Mutations in a minibinder against NrdR

The target is NrdR, a bacterial transcriptional repressor of ribonucleotide reductase genes. The site is a mostly helical surface, with hydrophobic side chains flanked by charged ones.

Target sequence: MKCPYCGSEDSRVTDKRDTEDSLVTRRRRECQSCGKRFTTYERVETVELTVMKKDGRRQQFDKSKILSGLLHACEKRPISRKVIDDLVDKIETELKGGEKKEISSKEIGDLVIRNLRKIDKVAYIRFASVYREFEDIDSFQKELNKLKKIKEVMKE

Starting binder, a three-helix design of 63 residues: GEALVMQWKARIEHLPGLSPKEVKLVTDDIRKQQRYMSLRRNGLLTPEAKEKYRDIIEMIPDN

The binder's first helix lies against target F134, I137 and F140. Its second runs along target V122, I125, R126, S129 and V130, with salt bridges to target R77, R126 and E133. Its third meets target S68, G69 and H72 and also reaches V130. All structures and effects on binding described here come from computation, not experiment. Each variant is made from the running best, initially the starting binder.

1. The predicted affinity conferred by D to T at position 29 exceeds that of the running best. In the second helix, the aspartate forms a salt bridge with target R126 and a hydrogen bond to target H72. Threonine gives up both, but still lies against R126 and hydrogen-bonds to it, suggesting that a small neutral polar group suits this spot better than a charge. The mutation is carried forward.

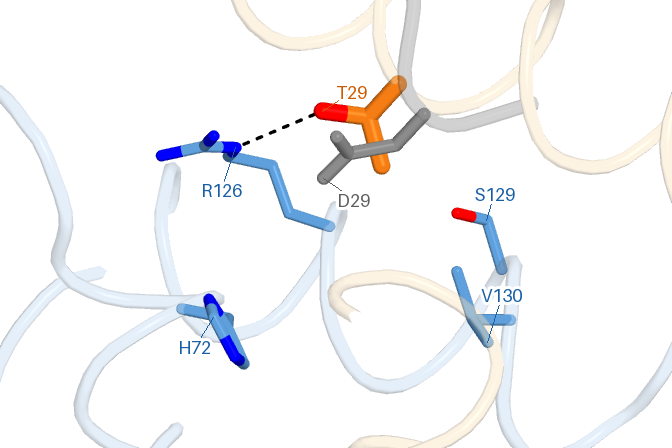
D to T at position 29 beside target H72 and R126, with the old side chain gray, the new one orange and target residues blue. The close-ups each come from a single predicted structure, whose polar contacts are dashed; the description keeps to bonds found in a majority of the models.

2. When introduced into this binder, I to A at position 12 has essentially no effect on predicted binding. The first helix loses the isoleucine's contact with target F140, while binder L4 and Q7 pick up target I137 and binder R11 pairs with target D138. These gains may offset the loss. I12 stays.

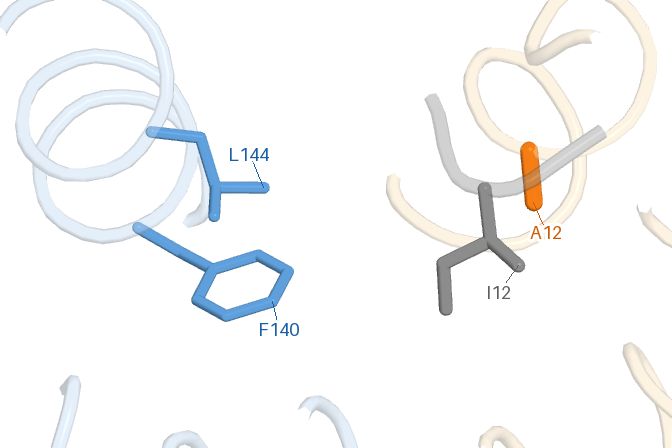
I to A at position 12, with target F140 and L144.

3. Set against the running best, N to Q at position 63 gives a tie in modelled binding. The terminal asparagine only grazes target K53, Q59 and K65. Glutamine hydrogen-bonds to target R57 through its backbone, so the longer side chain seems to add little. N63 is retained.

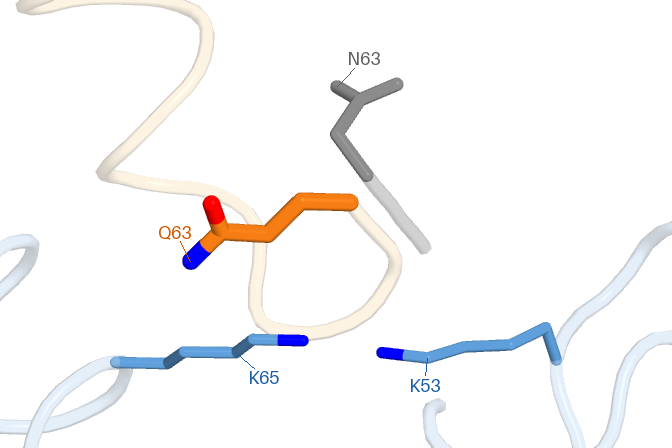
N to Q at position 63, with target K53 and K65.

4. With M to W at position 59, computed affinity about equals that of the running best. This third-helix methionine already nestles against target G69, H72, A73, F127 and V130. Tryptophan adds target R126, but neighboring binder E58 comes away from target S68 and H72, perhaps cancelling the gain. M59 stays.

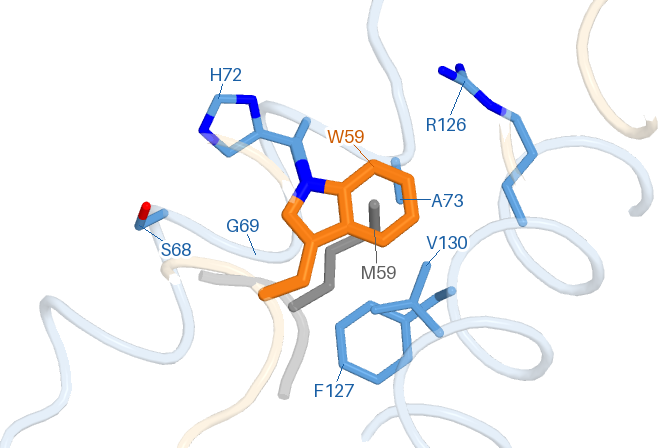
M to W at position 59, among target G69, H72, A73, R126, F127 and V130.

5. Introducing V to L at position 26 leaves predicted binding about the same. From the second helix, valine rests on target I125 and R126, and leucine extends that contact to V122. There appears to be room for another aliphatic carbon, but no reward for it, and V26 remains.

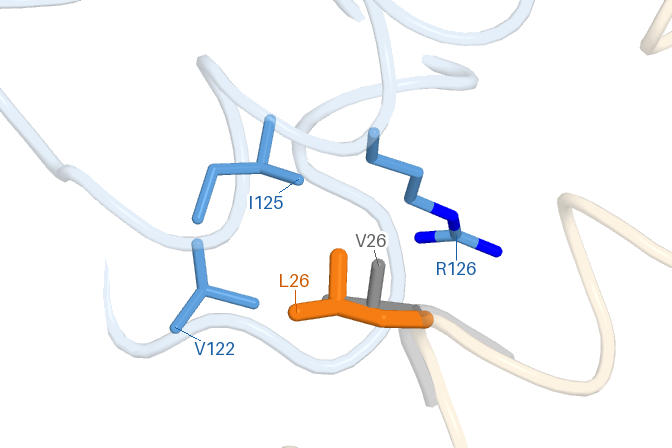
V to L at position 26, with target V122, I125 and R126.

6. Q to V at position 34 versus the running best is a draw in computed binding. The second-helix glutamine hydrogen-bonds to the backbone of target F134, whereas valine makes no lasting target contact. That bond seems to contribute little. Q34 is kept.

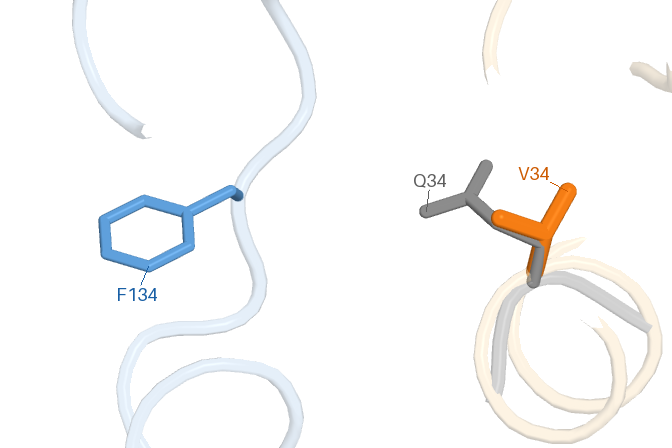
Q to V at position 34, with target F134.

7. The affinity expected from M to W at position 37 roughly matches that of the running best. Late in the second helix, methionine touches target E133 and E135, while tryptophan keeps only E133. This acidic loop probably offers a large ring little hydrophobic surface. M37 stays.

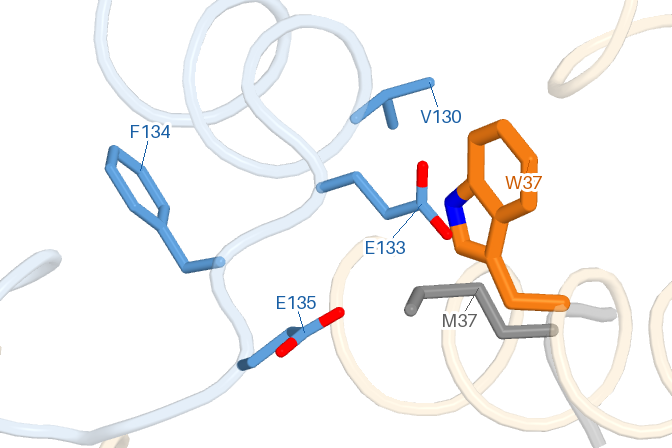
M to W at position 37, near target E133, F134 and E135.

8. In this binder, V to F at position 26 impairs predicted binding. The ring keeps valine's contacts with target I125 and R126 and reaches target F140, but binder I30 loses its own contact with F140. Since leucine is tolerated, the bulkier, rigid ring may be crowding its neighbors. V26 is retained.

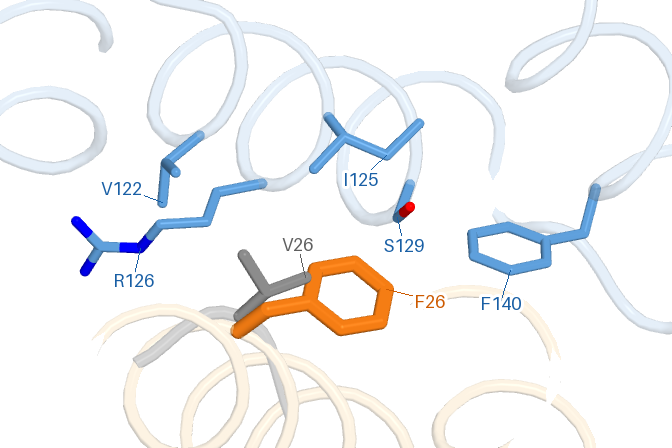
V to F at position 26, with target I125, R126 and F140.

9. Comparing W to M at position 8 with the running best, modelled binding favors the variant by a wide margin. The first-helix tryptophan contacts target F134, I137 and F140. Methionine keeps F134 and F140, binder L4 and Q7 settle onto I137, and binder Q33 gains a hydrogen bond to the backbone of target V130. Removing the bulky indole plausibly lets the helix seat better. This becomes the running best.

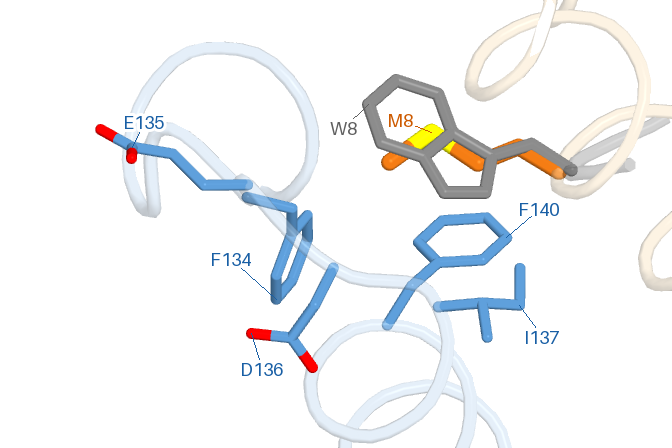
W to M at position 8, with target F134, I137 and F140.

10. Q to N at position 34 gives a predicted affinity level with the running best. The amide, one carbon shorter, no longer reaches the backbone of target F134. As with valine, losing this hydrogen bond appears to cost little. Q34 stays.

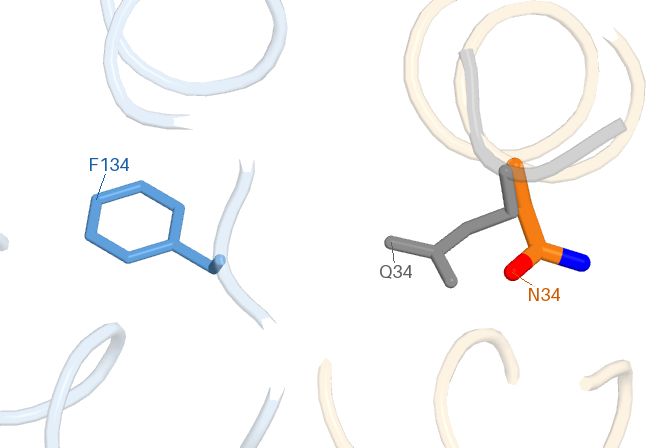
Q to N at position 34, beside target F134.

11. Once introduced, I to G at position 60 improves computed binding. Just past the third helix, isoleucine leans on target V130, whereas glycine merely brushes V130 and Y131. Binder M8 gains target I137 and binder P61 gains target E133, but binder D62 leaves target K53 and K54 and ends up near the like-charged E133. These mixed changes do not explain the improvement, though glycine's flexibility may help the tail settle. The mutation is carried forward.

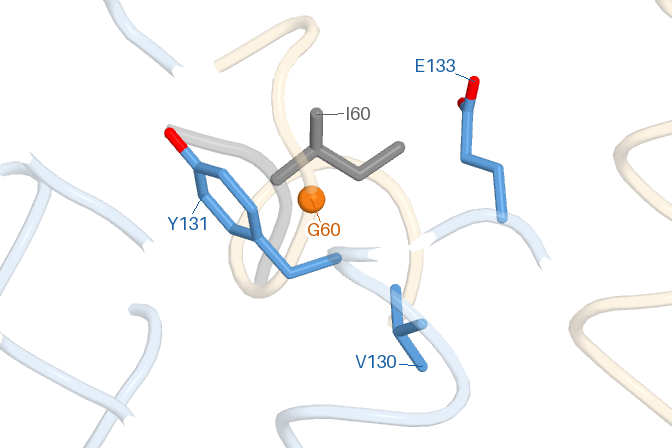
I to G at position 60, with target V130, Y131 and E133.

12. Between Q to V at position 33 and the running best, predicted binding is even. This second-helix glutamine lies against target V130 and hydrogen-bonds to its backbone. Valine preserves only the packing, which seems sufficient. Q33 remains.

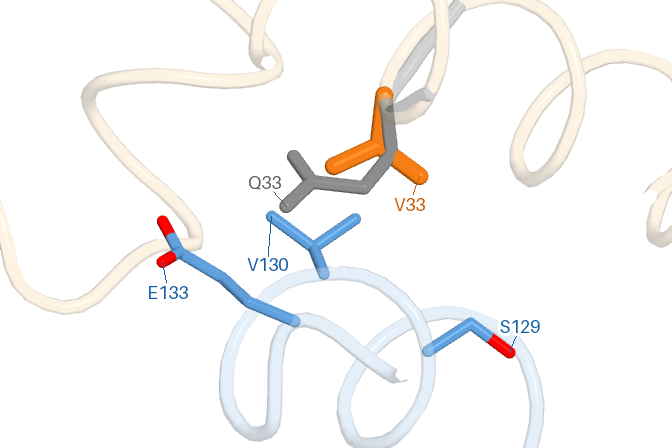
Q to V at position 33, with target S129, V130 and E133.

13. The modelled affinity with R to I at position 11 is about that of the running best. In the first helix, arginine touches target I137 and hydrogen-bonds to target Q141. Isoleucine contacts both and adds target F140, but the hydrogen bond goes and binder L15 loses target L144. It looks like an even trade, and R11 stays.

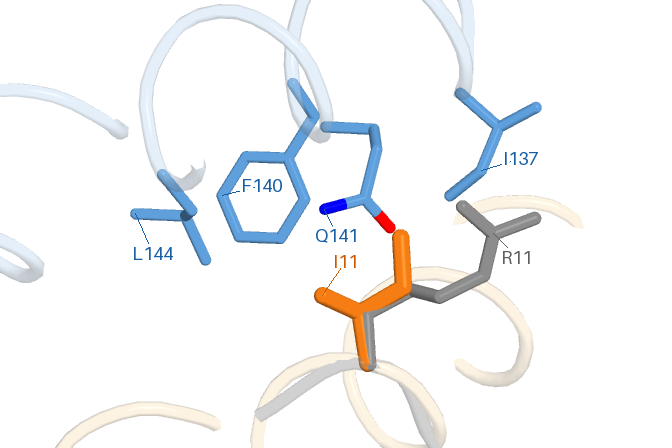
R to I at position 11, with target I137, F140, Q141 and L144.

14. Putting Q to A at position 33 into the binder makes no real difference to expected binding. The hydrogen bond to the backbone of target V130 is lost, yet even a methyl group still reaches that residue, so length appears unimportant here. Q33 is kept.

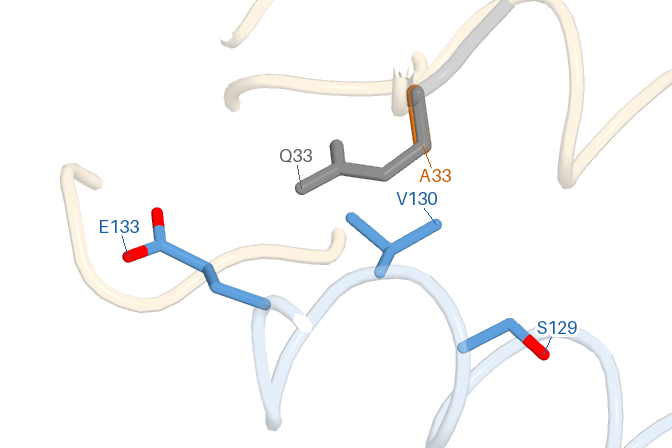
Q to A at position 33, near target S129, V130 and E133.

15. Against the running best, E to S at position 22 ties in computed binding. Early in the second helix, glutamate contacts target V122 and forms a salt bridge with target R77. Serine instead hydrogen-bonds to target R77 and E156, which may compensate for the lost charge pair. E22 stays.

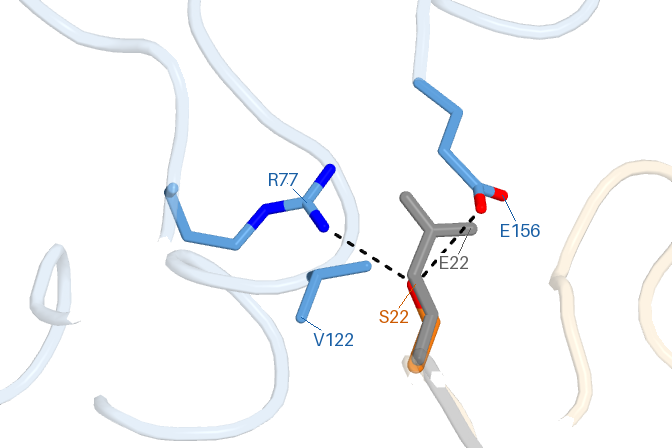
E to S at position 22, with target R77, V122 and E156.

16. The affinity predicted for Q to L at position 33 is on a par with the running best. Leucine retains the contact with target V130 but cannot make glutamine's hydrogen bond, further evidence that the bond is dispensable. Q33 remains.

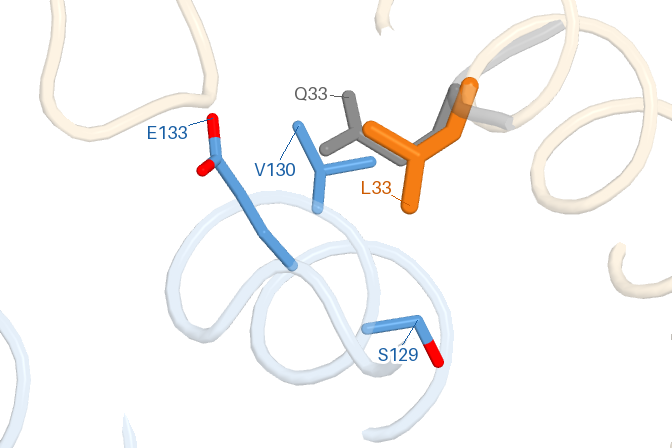
Q to L at position 33, beside target S129, V130 and E133.

17. When made in this binder, M to F at position 8 leaves modelled binding about unchanged. Methionine now contacts target I137 and F140. Phenylalanine adds target F134 and D136, while binder L4 loses I137. An aromatic ring is thus tolerated, which suggests that tryptophan's drawback is its size or shape. M8 is kept.

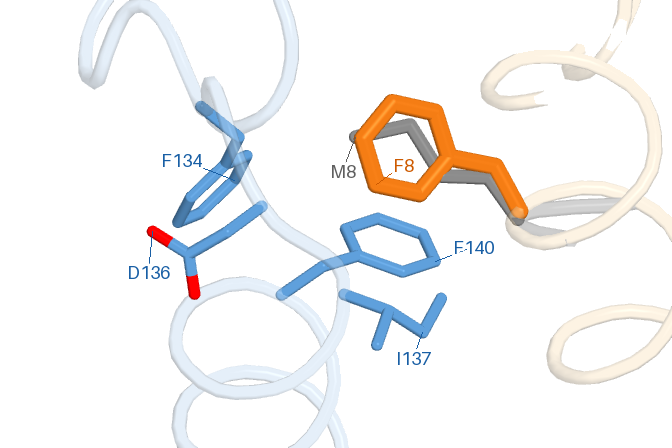
M to F at position 8, with target F134, D136, I137 and F140.

The best design overall combines W to M at position 8, D to T at position 29 and I to G at position 60. Its interface is modelled with confidence, and its predicted binding is far better than the starting binder's.

Final sequence: GEALVMQMKARIEHLPGLSPKEVKLVTDTIRKQQRYMSLRRNGLLTPEAKEKYRDIIEMGPDN

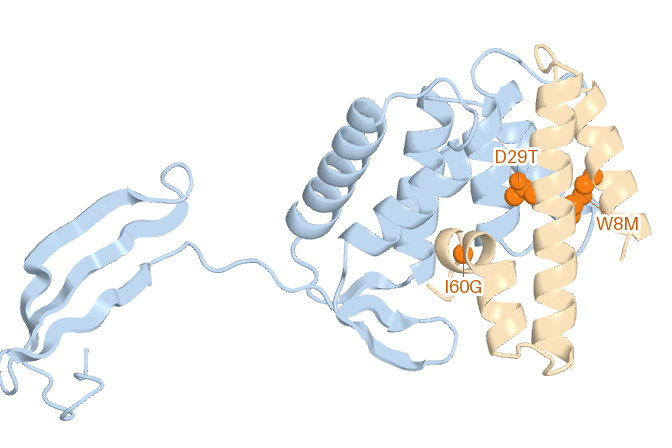
The whole final complex, with the target pale blue, the binder pale orange and side chains that differ from the start as orange spheres.

The predictions favor a binder that covers NrdR's hydrophobic surface with moderately sized side chains. Binder positions 4, 7, 8, 11 and 12 cover the patch around target I137 and F140, with methionine or phenylalanine preferred at 8. Along target I125 and R126, the models favor valine or leucine at binder position 26 and neutral threonine over aspartate at 29. Methionine or tryptophan at binder position 59 spans target G69, H72, A73 and V130, and glycine is preferred to isoleucine at 60.

The polar contacts of binder positions 11, 22, 33 and 34 can each be exchanged or lost at little predicted cost. The choices to avoid, by these predictions, are tryptophan at 8, phenylalanine at 26, aspartate at 29 and isoleucine at 60. On this surface, fit appears to count for more than added bulk or an extra salt bridge.